Minibinder mutations against an SRPBCC family protein

An isoleucine set in a loop rich in glycine and proline marks this site on the target, an SRPBCC family protein from the Terrabacteria group. Nearby strands add another isoleucine and more prolines, while the loops offer backbone groups and a few acidic side chains. All structures and changes in binding described here come from computation, and none has been measured.

Target sequence: MSTSESAVISVTIDAPFAKVAADLADPYTHSEWATEFIAGPAIAGPEEGTVIVPVPAMGGPTRYKVDADIQRGIIDLYLAPGDAPFGPPLPVRLVTNGDGVDVLWVLGRNEMMDDAAWSGAQASMARELEGLKARHEV

Starting minibinder, 83 residues: SSERERARRRVEKLERDVYWIKRMIKRFERLIAKHRRAGISPGQSKRFRRILSVKKDAKELLKETRVALREARAELREVEARE

Here is the predicted structure of the unmutated complex.
């Protein structure tokens, strides 16, 4: 049994819950705002229901799928390099906030991250979530 | 100018897209070669048939992206000439 340091990075978006949830549930759109993590377009993956996205931090082409319950605001992201099996999800949670939505993104610290890398990852996610906000508040 | 900067960013994005699509196609080519070395034919494997199909789609995307890149480069040249 192990427990890693984690952080919740959040953004408040003045846009309908269902619109933001549907966008997060569609892995084909994430390269348009997660531009520090995903370096290029999503293409269809070797398994049905998956895509491949270029993720330099994971060595390049990476299998990616999203398992979502849009009505409950539950978005689970799965990434795997190469032919590796998918590991535990990266959880994203959406909470109604009046006419808008709060997006809560959980980051986990891996063993390779020193304090600067961990702080940098949190800052990078915060910037990307501001991009998601800007995308929907046009 | 912000028009020039937007045009330049468009070119750079498309250049990165071409690079990564090519890397993904090469990965599909390696997977295809692996299946063939193992004696697996498309008739034997739904996964192998899917890999062939998605490689074909990726090559079409690459072609379309190269067209878009040529157009973006031409637009950047026109913007630069106006400024």
């Amino acid at each position: 049994m192990s427990t890693s340091e984690s952080a919740v990075i959040s953004v408040t978006i003045d846009a309908p819950f269902a619109k933001v949830a549907a966008d997060l549930a569609d892995p084909y759109t994430h390269s348009e705002w997660a531009t520090e993590f995903i370096a290029g377009p999503a293409i269809a993956g070797p398994e049905e229901g998956t895509v491949i996205v270029p993720v330099p931090a994971m060595g390049g082409p990476t299998r990616y799928k999203v398992d979502a319950d849009i009505q409950r605001g539950i978005i689970d992201l799965y990434l795997a390099p190469g032919d590796a099996p998918f590991g535990p999800p990266l959880p994203v949670r959406l909470v109604t906030n009046g006419d808008g939505v709060d997006v809560l993104w959980v980051l986990g610290r891996n063993e390779m991250m020193d304090d600067a890398a961990w702080s940098g990852a949190q800052a990078s996610m915060a910037r990307e979530l501001e991009g998601l906000k800007a995308r929907h508040e046009v | 100018s912000s028009e020039r900067e937007r045009a330049r960013r468009r070119v750079e994005k498309l250049e990165r897209d071409v690079y990564w699509i090519k890397r993904m196609i090469k990965r599909f080519e390696r997977l295809i070669a692996k299946h063939r070395r193992a004696g697996i034919s498309p008739g034997q494997s739904k996964r192998f048939r899917r890999i062939l199909s998605v490689k074909k789609d990726a090559k079409e995307l690459l072609k379309e992206t190269r067209v878009a890149l040529r157009e973006a480069r031409a637009e950047l040249r026109e913007v630069e000439a106006r400024e």

In the starting model, the binder's first helix presents Asp17, Trp20, Ile21, Met24, Arg27 and Phe28, with Met24 and Phe28 resting on that loop isoleucine, target Ile43. The second helix brings Arg50 and Val54 to the same loop. Each candidate is made from the parent sequence, meaning the best design so far, and compared with it.

Predicted binding to the target after V54N is reduced. Binder Val54 lies against target Ala44, whereas asparagine hydrogen bonds to the backbone of Ala44 and Gly45 and rests on Gly45. Binder Arg47 also reaches target Pro46, and binder Ala58 and Leu61 reach target Ile43. The new bonds may not repay the cost of taking a polar amide out of water, and valine stays.

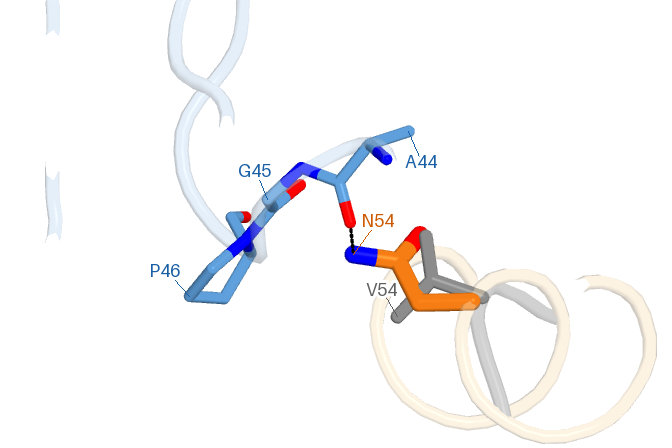
V54N beside target Ala44, Gly45 and Pro46, with the old side chain gray, the new one orange and the target's residues blue. The close-ups each come from a single predicted structure, whose polar contacts are dashed; the text goes by what most predictions agree on, which may be fewer bonds.

For this binder, M24Y is predicted to hinder binding. Binder Met24 sits in a nonpolar patch formed by target Ile43, Ile52 and Pro61. Tyrosine keeps those contacts, extends to target Pro54 and hydrogen bonds to the backbone of target Pro41. The extra contacts bring no benefit, perhaps because a large, rigid ring fits this patch less comfortably than a slimmer side chain.

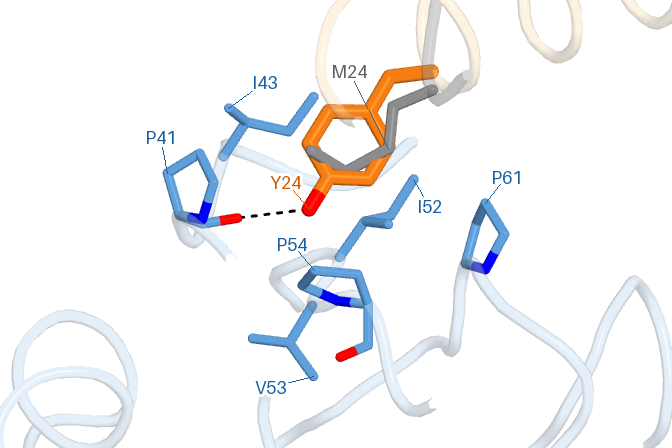
M24Y among target Pro41, Ile43, Ile52, Pro54 and Pro61.

Against the parent sequence, M24L likely loses on predicted binding, and by a wide margin. Leucine still meets target Ile43 and Ile52 but gives up Pro61. Contacts also shift along the loop: binder Phe28 moves from target Ile43 to Pro46, binder Val54 from target Ala44 to Gly45, and the hydrogen bond of binder Arg50 from the backbone of target Gly45 to that of Pro46. Since leucine and methionine are both nonpolar, shape seems to matter here.

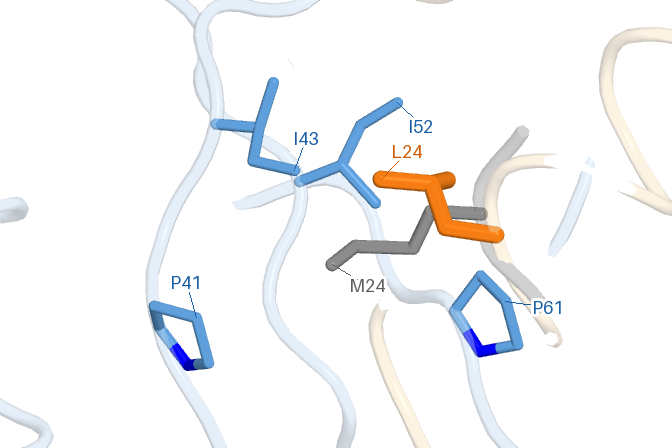
M24L with target Pro41, Ile43, Ile52 and Pro61.

For R16K, computed binding moves in neither direction to speak of. Arg16, on the binder's first helix, only grazes target Ala39, and lysine makes no lasting contact with the target. Exchanging one positive side chain for another at the edge of the interface probably disturbs little. The parent sequence keeps arginine.

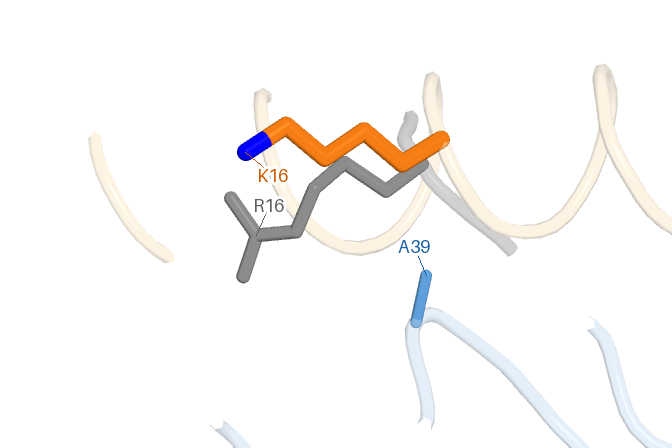
R16K near target Ala39.

In silico, the R50Y candidate's affinity declines sharply relative to the parent sequence. Binder Arg50 hydrogen bonds to the backbone of target Gly45 and lies along target Glu47, where its positive charge should be welcome. Tyrosine trades both for a contact with target Pro46, while binder Met24 picks up target Pro54. A ring against proline appears to be a poor substitute for arginine's polar interactions.

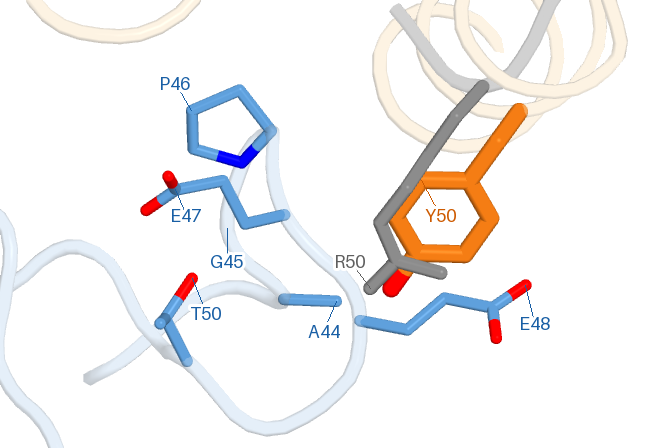
R50Y beside the target loop from Ala44 to Glu48.

Modelled binding after W20M is greatly reduced. Binder Trp20 spreads across target Ala39, Pro54 and Gly60, small residues that let a broad, flat ring come close. With methionine, the binder cannot be placed reliably on the target, so there are no new contacts to interpret. A thin, flexible chain plausibly cannot cover the same surface.

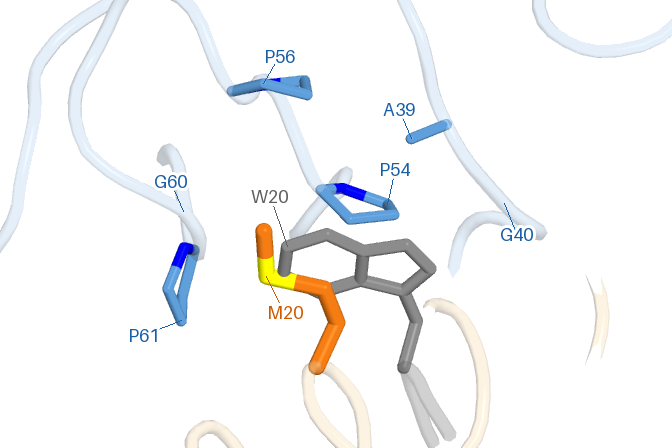
W20M with target Ala39, Pro54, Pro56 and Gly60.

R50I is expected to hinder this binder's binding severely. The model settles on no trustworthy arrangement of the complex. Isoleucine is short, uncharged and unable to donate a side-chain hydrogen bond, so the loss of arginine's links to target Gly45 and Glu47 is again a reasonable explanation.

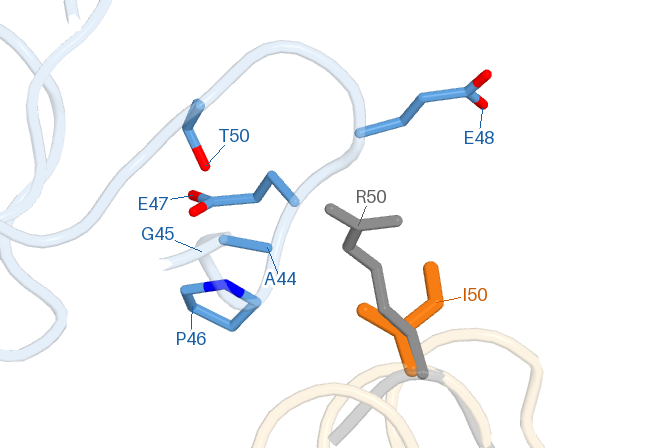
R50I laid onto the parent sequence's pose, beside target Gly45, Pro46, Glu47 and Glu48.

Compared with the parent sequence, V54F likely loses heavily on computed binding. Where the binder's valine fits against target Ala44, phenylalanine leaves the binding mode uncertain. The second helix passes close to the target loop here, and there may be too little room for an aromatic ring.

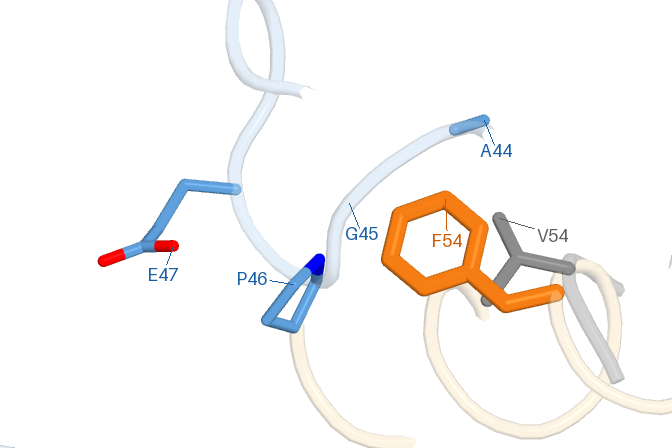
V54F laid onto the parent sequence's pose, with target Ala44, Gly45, Pro46 and Glu47.

With R50F, the direction of predicted binding is steeply downward. No dependable pose emerges for this candidate. Phenylalanine offers neither a donor for the backbone of target Gly45 nor a charge to complement target Glu47, which fits the reading of the earlier mutations at this position.

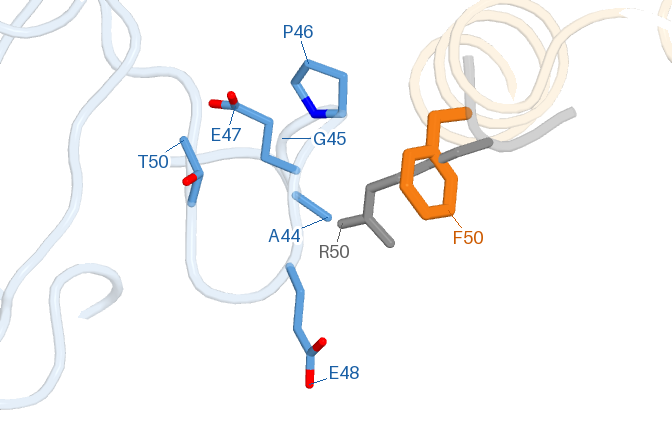
R50F next to target Gly45, Pro46, Glu47 and Glu48.

The computed affinity of the D17L candidate falls far below that of the parent sequence. Binder Asp17 rests against target Pro41. Leucine might seem a natural partner for a proline ring, yet with it the binder has no well-defined position on the target. The contact that aspartate makes does not explain so large an effect.

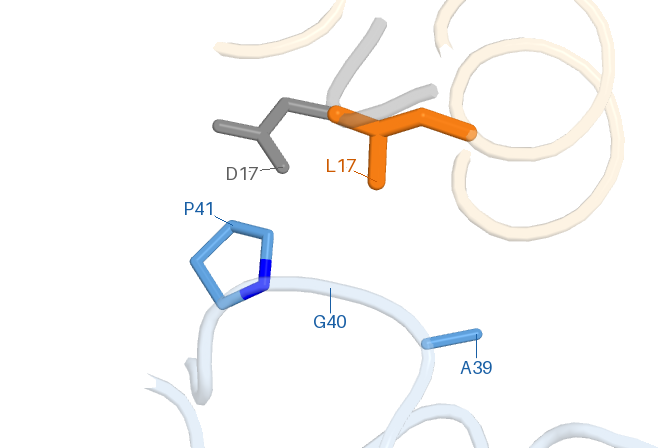
D17L with target Ala39, Gly40 and Pro41.

After R50W, binding to the target is predicted to be much weaker. The complex is too uncertain for contacts to be read. Tryptophan is large and has a hydrogen bond donor, but it is rigid and neutral, so it probably cannot approach target Gly45 and Glu47 as the binder's arginine does.

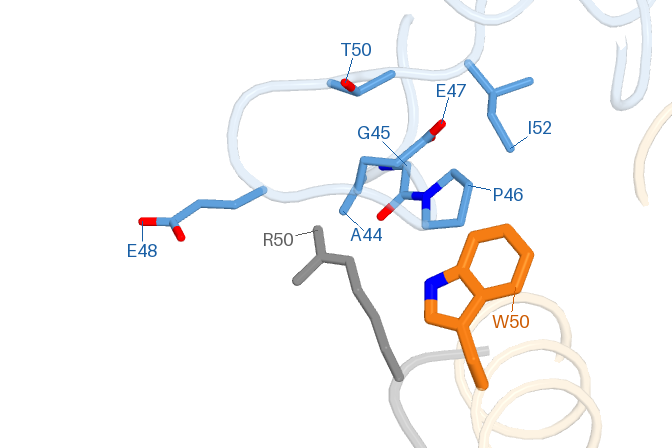
R50W with the target loop from Ala44 to Glu48, along with target Thr50 and Ile52.

In this binder, D17S strongly hinders modelled binding. Serine is small and polar, but like leucine it yields no reliable placement, so the fate of the contact with target Pro41 is unknown. Both replacements remove a negative charge from a helix crowded with arginine and lysine. That charge may matter, although the contacts do not show how.

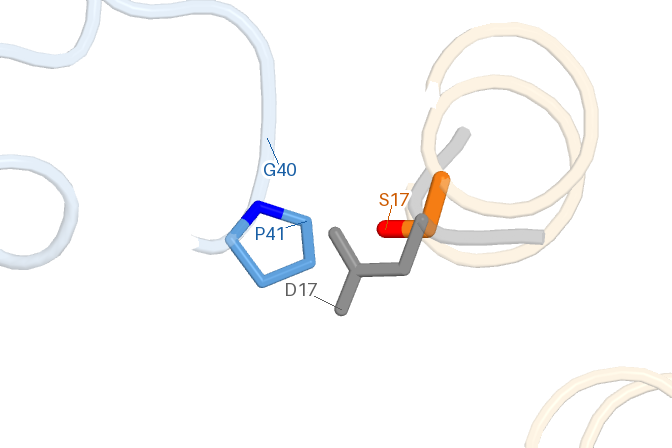
D17S beside target Gly40 and Pro41.

Set against the parent sequence, V54A likely loses on predicted binding. Alanine only brushes target Ile43 and Ala44, where valine sits firmly on Ala44. As with asparagine, binder Arg47 gains target Pro46 and binder Ala58 and Leu61 gain target Ile43, without making up the difference. Together, the mutations at binder position 54 suggest a need for a nonpolar side chain of moderate size.

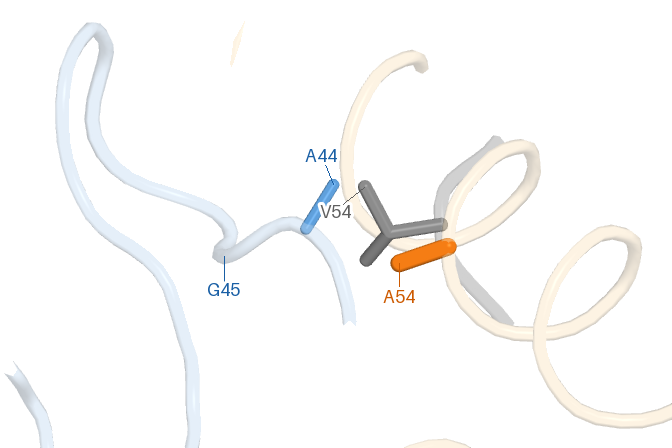
V54A with target Ala44 and Gly45.

For L31M, predicted binding shows no clear movement up or down. Leu31, on the binder's first helix, makes glancing contact with target Asp83. Methionine settles against target Pro46 instead, and binder Met24 adds target Pro54. This position seems to accept either nonpolar side chain, and the parent sequence is still the starting design.

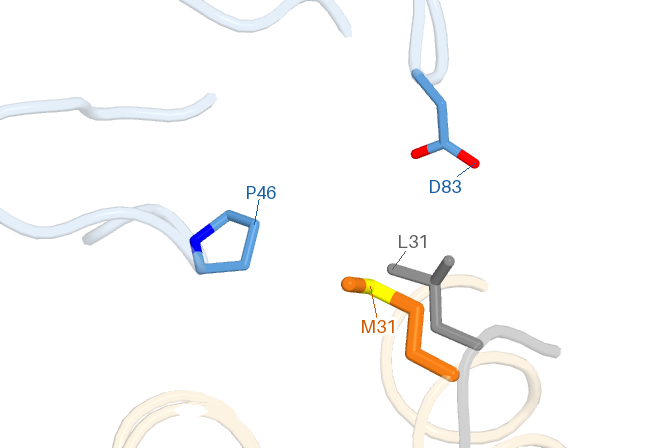
L31M with target Pro46 and Asp83.

In silico, the M24I candidate's affinity improves over the parent sequence. Isoleucine touches target Ile43, Ile52 and Pro61, just as methionine does. Around it, binder Trp20 gains target Pro56, binder Phe28 moves from target Ile43 to Pro46, binder Val54 moves from target Ala44 to Gly45, and binder Arg27 no longer lies against target Gly82. The Phe28 and Val54 shifts also occur with leucine, so they are unlikely to explain the gain. Isoleucine may succeed by covering the whole patch, including the proline that leucine misses, with less flexibility than methionine and less bulk than tyrosine. M24I joins the parent sequence.

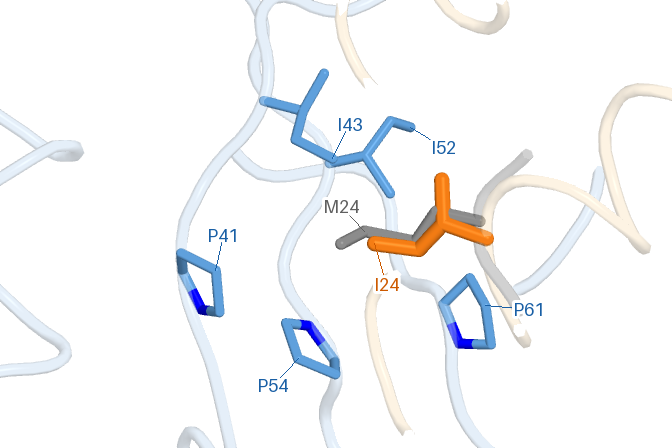
M24I among target Ile43, Ile52, Pro54 and Pro61.

Predicted binding after R27Y, added to M24I, is improved. In the parent sequence, binder Arg27 leans on target Pro61. Tyrosine keeps that contact, also lies against target Ile52 and Gly82, and hydrogen bonds to the Gly82 backbone. Its ring appears to extend the nonpolar interface while its hydroxyl suits the loop beyond. Elsewhere, binder Ile21 and Phe28 gain target Ile43 and binder Arg23 gains target Pro61, while binder Phe28 and Val54 leave target Pro46 and binder Leu61 leaves target Pro41. R27Y is carried forward too.

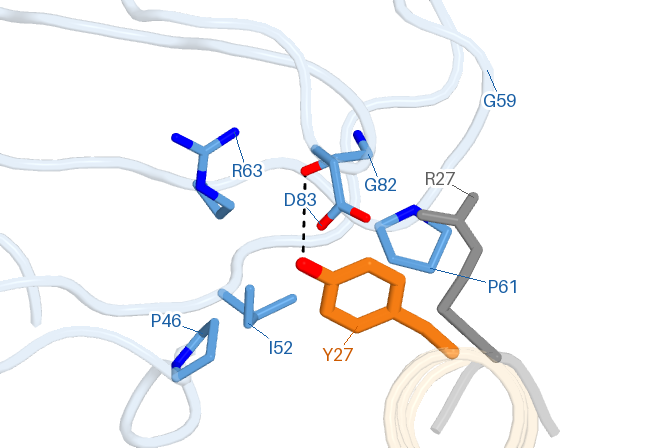
R27Y with target Ile52, Pro61, Arg63, Gly82 and Asp83.

For the binder carrying M24I+R27Y, A58M is predicted to hinder binding greatly. Ala58, on the binder's second helix, sits against target Ile43. With methionine the binder adopts a different pose, in which the new side chain meets target Arg93, outside the original site. The longer chain probably cannot fit where alanine does, and the mutation is dropped.

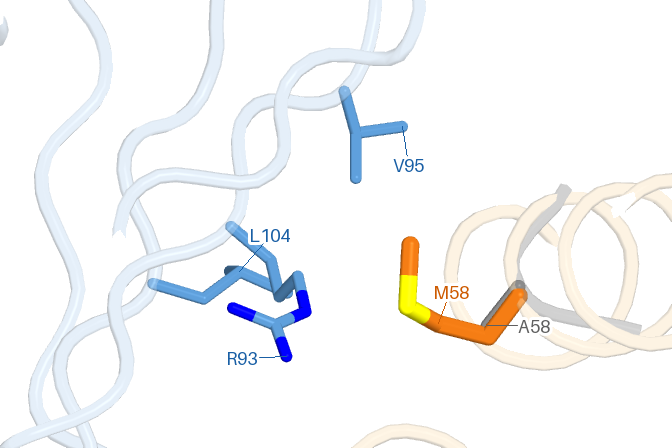
A58M with the old binder laid onto the new pose, near target Arg93, Val95 and Leu104.

The best design overall is M24I+R27Y, with far better predicted binding than the start and a confidently modelled interface.

Final sequence: SSERERARRRVEKLERDVYWIKRIIKYFERLIAKHRRAGISPGQSKRFRRILSVKKDAKELLKETRVALREARAELREVEARE

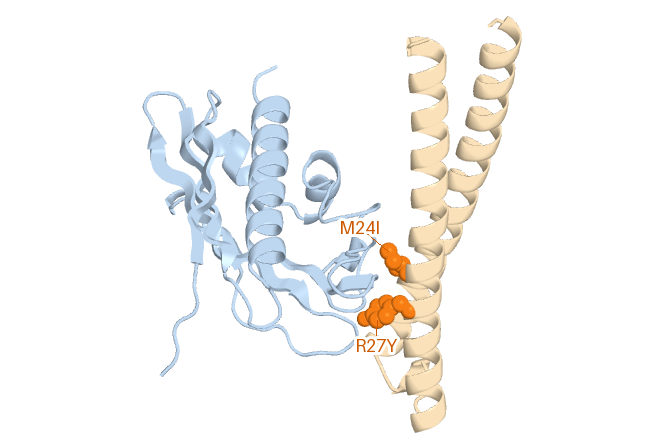
The whole final complex, with the target pale blue, the binder pale orange and the side chains changed by M24I+R27Y as orange spheres.

The predictions favor a binder that covers the target's isoleucines and prolines with closely fitted side chains and hydrogen bonds to the loop backbone around them. On the binder's first helix, that means a broad tryptophan at 20 over target Ala39, Pro54, Pro56 and Gly60, an isoleucine at 24 against target Ile43, Ile52 and Pro61, and a tyrosine at 27 reaching from those strands to target Gly82. Aspartate is favored at 17, for unclear reasons. On the second helix, the predictions favor arginine at 50 for the backbone of target Gly45 and the nearby glutamates, a compact valine at 54 and a small alanine at 58.

Binder Ile21, Phe28, Ile51 and Leu61 add nonpolar contacts in the final model, binder Arg23 hydrogen bonds to the backbone of target Gly59, and binder Lys34 forms a salt bridge with target Asp83, but no mutation tests these. Binder positions 16 and 31 tolerate the conservative swaps tried. The predictions argue against leucine or serine at 17, methionine at 20 or 58, leucine or tyrosine at 24, aromatic or nonpolar residues at 50, and a smaller, polar or much larger side chain at 54. An added contact or hydrogen bond is no guarantee of better predicted binding here, and the shape of the side chain appears to count at least as much.